Substitutions at the interface of a nanobody and a Crocosphaera glycosyl transferase

The target is a probable glycosyl transferase from Crocosphaera watsonii, or possibly one domain of it: MSNYTFVFLEIFSQEGGIQAYVKDVLKAYLSLIEKFSNAPKTDIFLLRDAPDCNNPLTSELITYHYLKTLSPWKGRLKLAINLLKHLVTNRPKRVFCGHINLAPLTQFFCQPLGIPYTVLTYGKEV

The starting binder is a nanobody (VHH): EVQLLESGGGLVQPGGSLRLSCAASGRISSLSPMAWFRQAPGKERELVSEIYSESIIEYADSVKGRFTISRDNSKNTLYLQMNSLKPEDTAVYYCNAYVVRGLDEYDYWGQGTLVTVSS

Backbone model:
Amino acid sequence: MSNYTFVFLEIFSQEGGIQAYVKDVLKAYLSLIEKFSNAPKTDIFLLRDAPDCNNPLTSELITYHYLKTLSPWKGRLKLAINLLKHLVTNRPKRVFCGHINLAPLTQFFCQPLGIPYTVLTYGKEV
Amino acid sequence: EVQLLESGGGLVQPGGSLRLSCAASGRISSLSPMAWFRQAPGKERELVSEIYSESIIEYADSVKGRFTISRDNSKNTLYLQMNSLKPEDTAVYYCNAYVVRGLDEYDYWGQGTLVTVSS
């Protein structure tokens, strides 16, 4: 049973300040949950990372859903349906939305299902 | 179930034009994205163009300004108008439709139609 779910645009297929920050946060998160005897299960959905990306943060505690497609609008729909299926089936305790552009989708699914969600803003403001 | 059948391929000289058609058997919602992909010999399949709605259309950079995608929902048909054709456009062209029903997703592909651009 999944405890937490994260949704990101991309982490591993592109270099950038946000990607570096997210990798550091995930490293710390993974290090923390590995210390618990009943560690929470985590699902991470990645709109623009492919299954063959270089992911140095793999773990038995994290299921990665790599959803990159060659077709941008197919990719958006694929994220939507795979995320919805996951939320209905597994009902995580909280969804963390890792990009403001994914917030409308996250809200649209989480609110009717009664699942709490948090939008990560990375210090961007105002 | 959906079956996609492409037509309109053939041999054409550089600078020429072709219009590809993709007839769908079965229901495809106007909200289901449809696309044209192509695969040249020895290369990986690549996106040529995708249509989500009349106002949301994508083109590969290599075909922008030369190719136009459209769909006729009354005829359940996807089109690709290819103008100013170049030898590098030579490929098998595939029609694709991505259909979601409830919580199930279906990715349909046609068998392809060959386009050869050669003098």

Residues are numbered sequentially along each chain, not by an antibody scheme. The site comprises the target's loop residues Leu70 and Ser71 and a helical stretch from Pro72 to Lys85. There, hydrophobic Trp73, Leu77, Ile81 and Leu84 lie beside positively charged Lys74, Lys78 and Lys85 and polar Asn82.

All structures and effects on binding come from computation, not measurement. Each round alters the best design so far, called the reference, which is initially the starting nanobody.

Round 1. The binder's Tyr52 changes to Ala and Glu105 to Asp. Tyr52, in CDR2, lies against target Trp73 and Leu77; Glu105, in CDR3, forms a salt bridge with target Lys78, touches Ile81 and hydrogen-bonds to Asn82. The pair is predicted to be harmless but no better, so the reference stays. Ala52 has no stable contact, while Asp105 keeps Lys78 and Ile81 but loses Asn82, suggesting that a shorter acid can serve here.

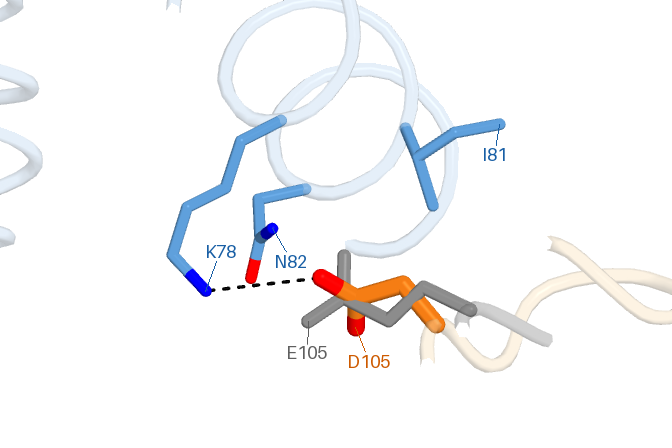
Glu105 to Asp, with the old side chain in gray, the new in orange, and target Lys78, Ile81 and Asn82 in blue. Only one of the repeated predictions is pictured each time, with dashes for its possible hydrogen bonds; the text goes by what most predictions agree on, which may be fewer bonds.

Round 2. Ile56 to Ser in CDR2 is combined with Tyr98 to Asp in CDR3. Ile56 touches target Trp73, and Tyr98 rests across target Lys74, Leu77 and Lys78. The variant ranks far lower and is dropped. The model cannot place it reliably. Loss of the broad aromatic ring is a plausible cause, though this round cannot separate the substitutions.

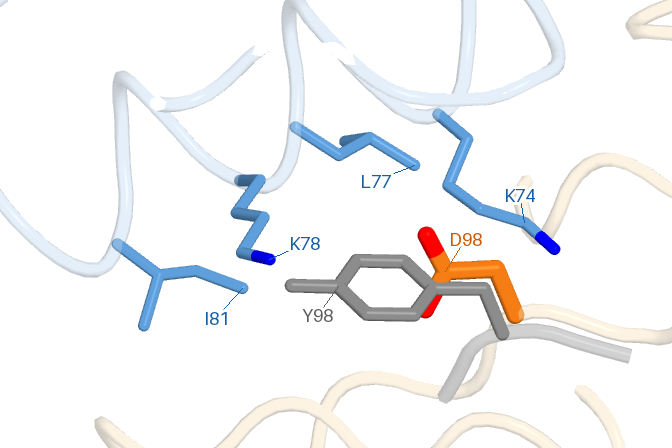
Tyr98 to Asp, with target Lys74, Leu77, Lys78 and Ile81.

Round 3. The binder takes Tyr52 to Arg and Leu103 to Asn. Tyr52 contacts target Trp73 and Leu77, while Leu103, in CDR3, meets target Leu84 and makes a backbone hydrogen bond to Lys85. By the model, this design is far less likely to bind than the reference. No dependable complex emerges, and either the added positive charge near a lysine-rich helix or the lost leucine could be responsible.

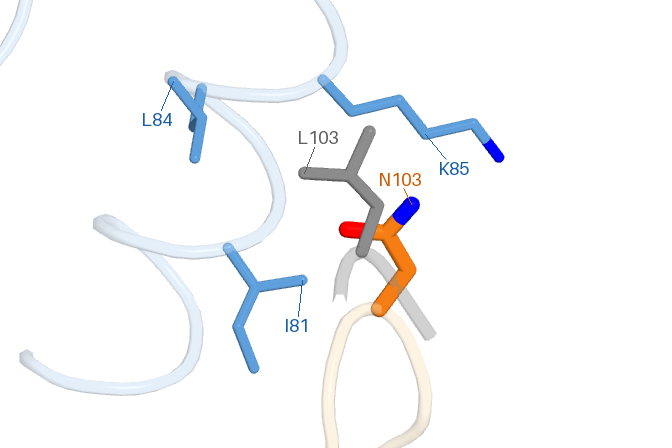
Leu103 to Asn, with target Ile81, Leu84 and Lys85.

Round 4. Leu103 to Asn is made alone, altering the binder's contact with target Leu84 and Lys85. It is predicted to be very harmful and is not kept. The binding mode is again uncertain, so this substitution could by itself account for round 3. Asparagine is near leucine in size but polar, which suggests that hydrophobic contact matters here.

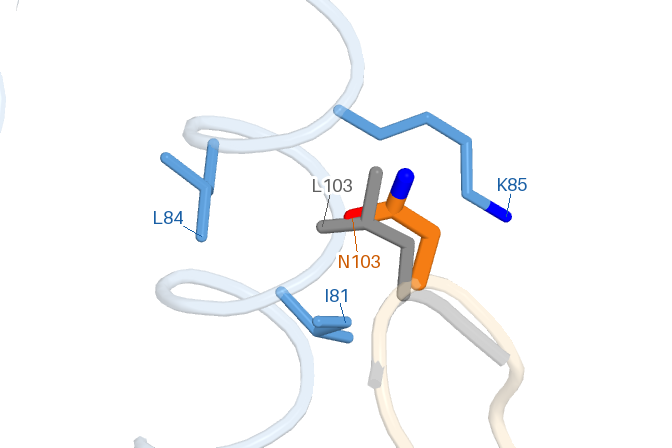
Leu103 to Asn, overlaid on the reference pose beside target Ile81, Leu84 and Lys85.

Round 5. Glu50 to Ser in CDR2 accompanies Gly102 to Ala in CDR3. Glu50 hydrogen-bonds to target Ser71 and the backbone of Trp73 and Lys74, and also leans on Trp73; Gly102 only grazes target Ile81. The ranking hardly moves, and the reference stands. Ser50 just brushes Ser71, Ala102 has no lasting contact, and binder Asn96 loses its hydrogen bond to Lys74. Other binder residues may compensate: Tyr52 now hydrogen-bonds to Ser71 and the Lys74 backbone, and framework Leu47 reaches Ser71.

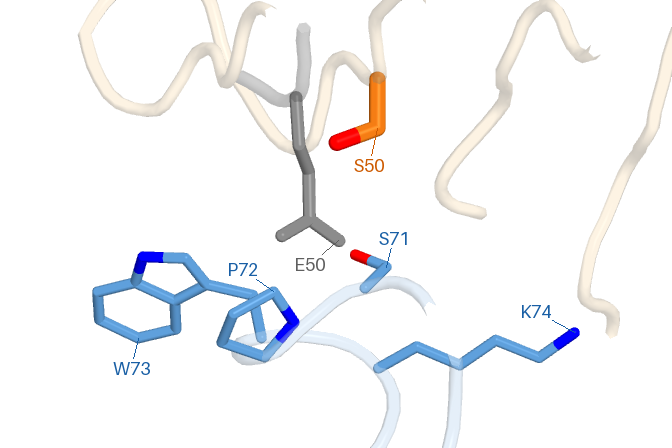
Glu50 to Ser, with target Ser71, Pro72, Trp73 and Lys74.

Round 6. Glu58, a CDR2 residue in marginal contact with target Trp73, changes to Pro, and Tyr98, which covers target Lys74, Leu77 and Lys78, changes to Gly. The result ranks far below the reference. It has no trustworthy placement. Glycine removes the packing side chain and proline may distort the backbone, so either could contribute.

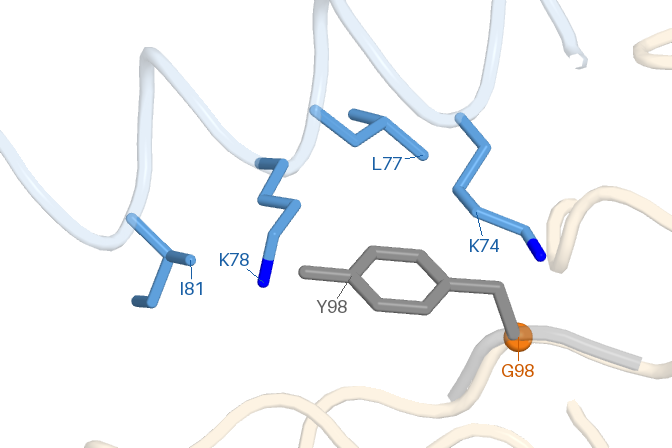
Tyr98 to Gly, overlaid on the reference pose beside target Lys74, Leu77, Lys78 and Ile81.

Round 7. CDR3 receives Tyr98 to Phe and Asp107 to Glu. Both original residues engage target Lys74, the tyrosine by packing and the aspartate by a salt bridge. The model finds the variant less likely to bind, and it is set aside. Its contacts cannot be assigned with confidence. Since ring and charge both survive, the tyrosine hydroxyl or the length of the acid may matter.

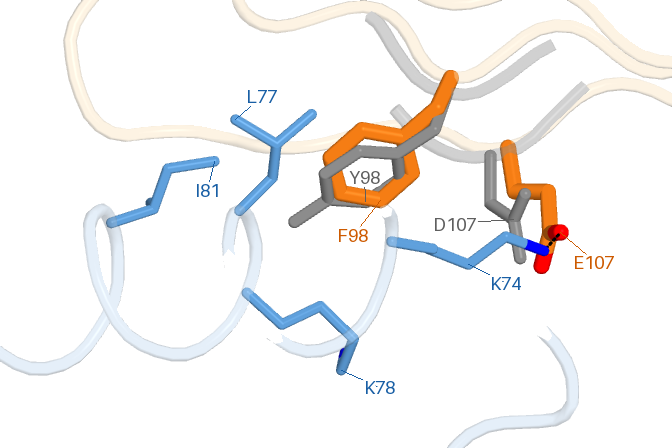
Tyr98 to Phe and Asp107 to Glu, with target Lys74, Leu77, Lys78 and Ile81.

Round 8. Leu31 to Pro in CDR1 is paired with Tyr98 to Arg. Leu31 has no regular target partner, whereas Tyr98 spans target Lys74, Leu77 and Lys78. Predicted to be very harmful, the pair is discarded. No reliable arrangement is found; arginine may be repelled by the lysines, although an effect of the proline cannot be excluded.

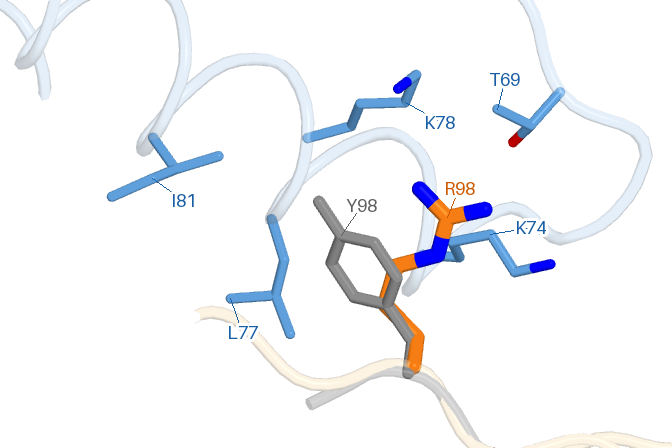
Tyr98 to Arg, overlaid on the reference pose beside target Thr69, Lys74, Leu77, Lys78 and Ile81.

Round 9. Ile56 to Ser is made alone, at a CDR2 position touching target Trp73. The design ranks higher and becomes the reference. Ser56 still meets Trp73, and binder Pro33 now does too, although binder Glu50 loses its hydrogen bond to target Ser71. The smaller side chain may let the tryptophan settle nearer CDR1. This also points to Tyr98 to Asp as the cause of the fall in round 2.

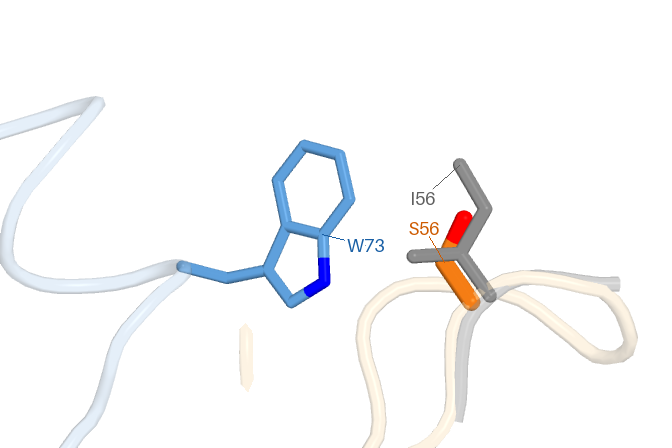
Ile56 to Ser, with target Trp73.

Round 10. Pro33 to Val in CDR1 comes with Tyr52 to Phe in CDR2. In the reference both residues contact target Trp73, and Pro33 also touches Leu77. The pair is predicted to be very helpful and is carried forward as the new reference. Val33 lies against Trp73 and Lys74, and Phe52 stays on Trp73. Binder Leu31 gains target Leu77, binder Leu47 gains Ser71, and Glu50 recovers its Ser71 hydrogen bond, while Glu50 and Asn96 lose their bonds to Lys74. Better hydrophobic fit may explain the gain, but neither substitution can be credited alone.

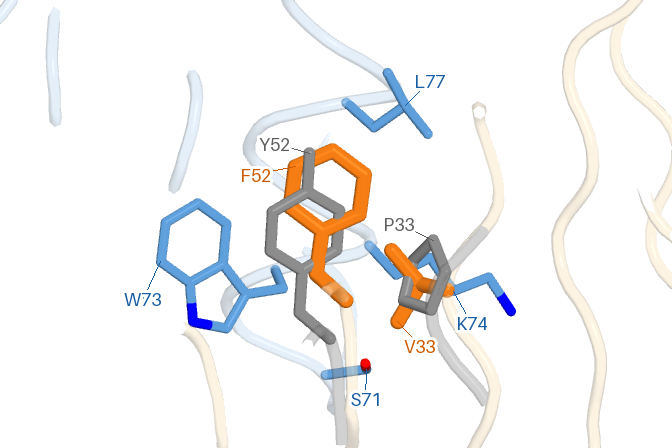
Pro33 to Val and Tyr52 to Phe, with target Ser71, Trp73, Lys74 and Leu77.

Round 11. The binder's Glu50 changes to Gly and Leu103 to Tyr. Glu50 now lies along target Ser71, Pro72 and Trp73, hydrogen-bonding to Ser71 and the Trp73 backbone; Leu103 rests on target Leu84 and Lys85. Binding becomes far less likely, by the model, and the reference is retained. With no credible complex to inspect, lost hydrogen bonds and an oversized ring both remain possible causes.

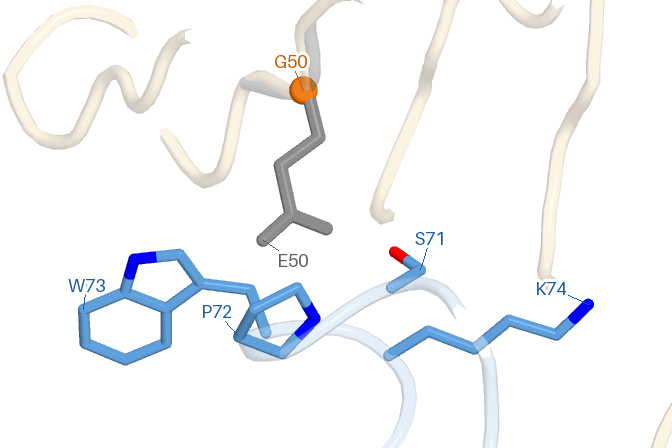
Glu50 to Gly, overlaid on the reference pose beside target Ser71, Pro72, Trp73 and Lys74.

Round 12. Ile57 to Leu alters a CDR2 residue that only skims target Trp73. The variant ranks about level with the reference and does not replace it. Leucine makes the same faint contact, as might be expected of a similar side chain at the margin of the site.

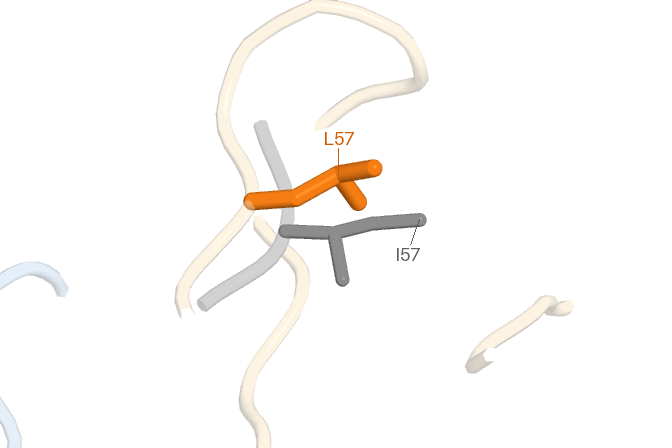
Ile57 to Leu, with no target residue near enough to draw.

Round 13. Glu58 to Leu removes a CDR2 charge at the fringe of target Trp73. The prediction is that it is harmless, with no gain, so the reference stays. Leu58 now rests on target Pro72, but this added contact does not show in the ranking.

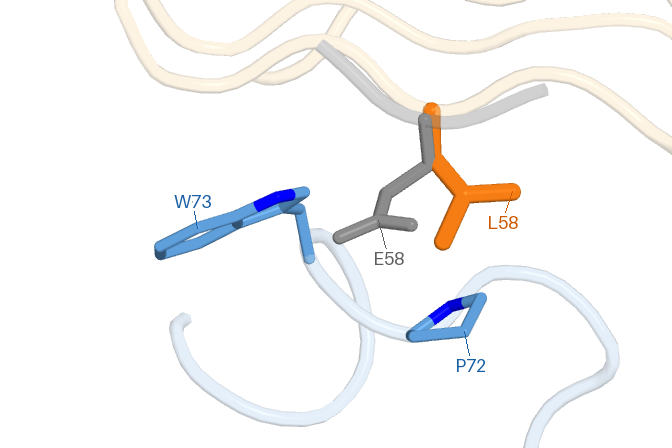
Glu58 to Leu, with target Pro72 and Trp73.

Round 14. Glu50 to Met replaces the binder's hydrogen-bonding partner for target Ser71 and the Trp73 backbone. This design ranks far lower and is rejected. The model settles on no clear binding mode, probably because methionine keeps the bulk without the carboxylate's hydrogen bonds. Serine may have been tolerated in round 5 because it is small and Tyr52 supplied substitute bonds, which Phe52 has no hydroxyl to make.

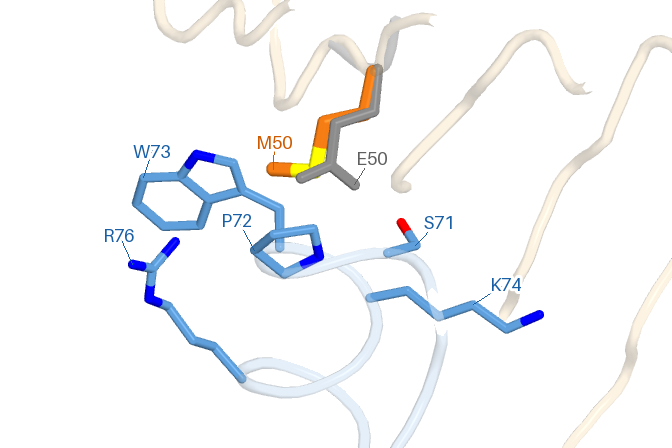
Glu50 to Met, overlaid on the reference pose beside target Ser71, Pro72, Trp73, Lys74 and Arg76.

Round 15. Phe52, the CDR2 ring against target Trp73, changes to Ser. The substitution is predicted to be harmful and is not adopted. Ser52 makes no persistent contact, and binder Leu31 loses target Leu77. The ring appears to support the surrounding packing in this reference, although alanine was tolerated in round 1, so its value probably depends on the rest of the binder.

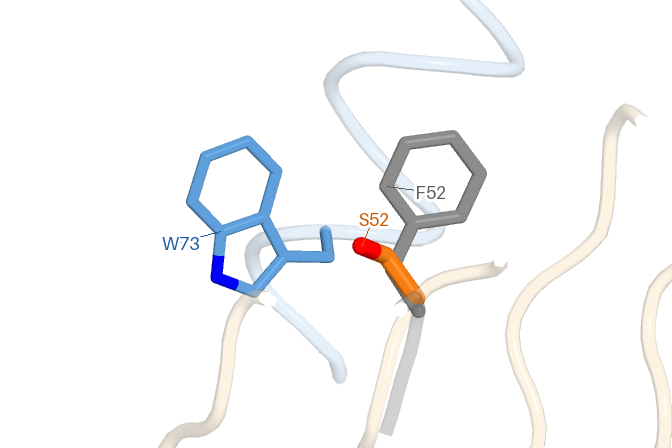
Phe52 to Ser, with target Trp73.

Round 16. The binder takes Ile57 to Pro and Tyr98 to Asp. Ile57 scarcely reaches target Trp73, while Tyr98 lies over target Lys74, Leu77 and Lys78. The variant ranks far below the reference. Pro57 has no stable contact, and Asp98 keeps Lys74 and Leu77 but loses Lys78. Binder Glu50 no longer packs against Ser71 and Pro72, and Glu105 loses its bond to Asn82. A salt bridge forms from binder Glu58 to target Arg76, as do a backbone hydrogen bond from Ser56 to Trp73 and a hydrogen bond from Asn96 to Lys74. These polar gains apparently cannot offset the lost packing, though the proline may share the blame.

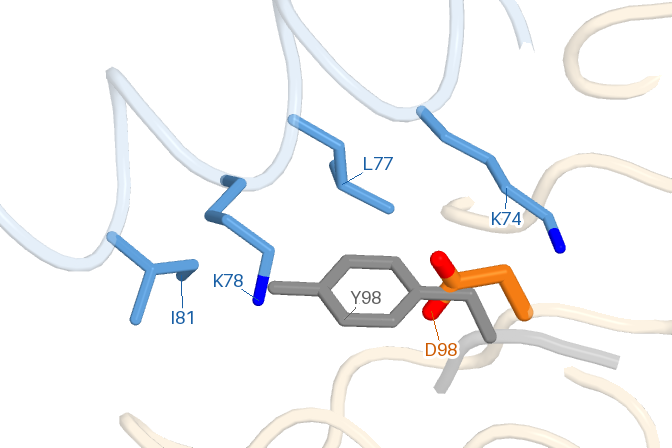
Tyr98 to Asp, with target Lys74, Leu77, Lys78 and Ile81.

The best design overall is that of round 10, carrying Pro33 to Val, Tyr52 to Phe and Ile56 to Ser. It ranks far higher than the start, and its predicted interface is moderately confident.

Its sequence is: EVQLLESGGGLVQPGGSLRLSCAASGRISSLSVMAWFRQAPGKERELVSEIFSESSIEYADSVKGRFTISRDNSKNTLYLQMNSLKPEDTAVYYCNAYVVRGLDEYDYWGQGTLVTVSS

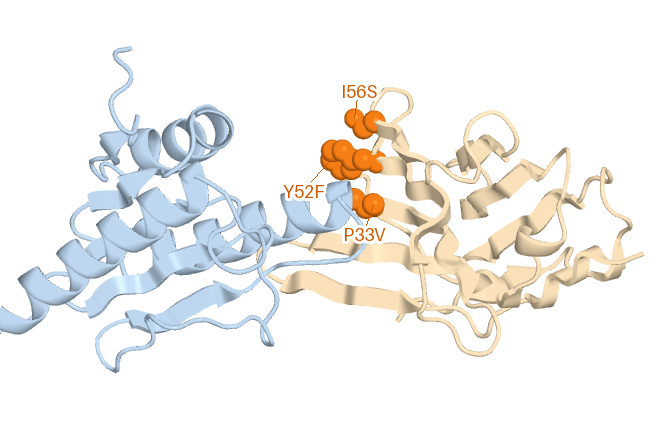
The whole final complex, with the target in pale blue, the binder in pale orange and the side chains that differ from the start as orange spheres.

The predictions favor a binder that covers the hydrophobic face of the target helix and pairs acids with its lysines. In CDR3, this means Tyr98 across target Lys74, Leu77 and Lys78, Val100 on Leu77 and Ile81, and aliphatic Leu103 on Leu84, with an acid at position 105 for Lys78 and Asp107 for Lys74. Around target Trp73, they favor a small serine at binder position 56 and the nonpolar pair Val33 and Phe52, with Glu50 hydrogen-bonding at the start of the helix. Binder Leu31, Phe37 and Leu47 add packing on target Leu77, Leu70 and Ser71 respectively, while positions 57 and 58 accept leucine without benefit.

The predictions disfavor polar asparagine at binder position 103 and, in the final design, methionine at 50 or serine at 52. Replacing Tyr98 is also best avoided: every variant lacking it ranks lower, although each carries a second substitution.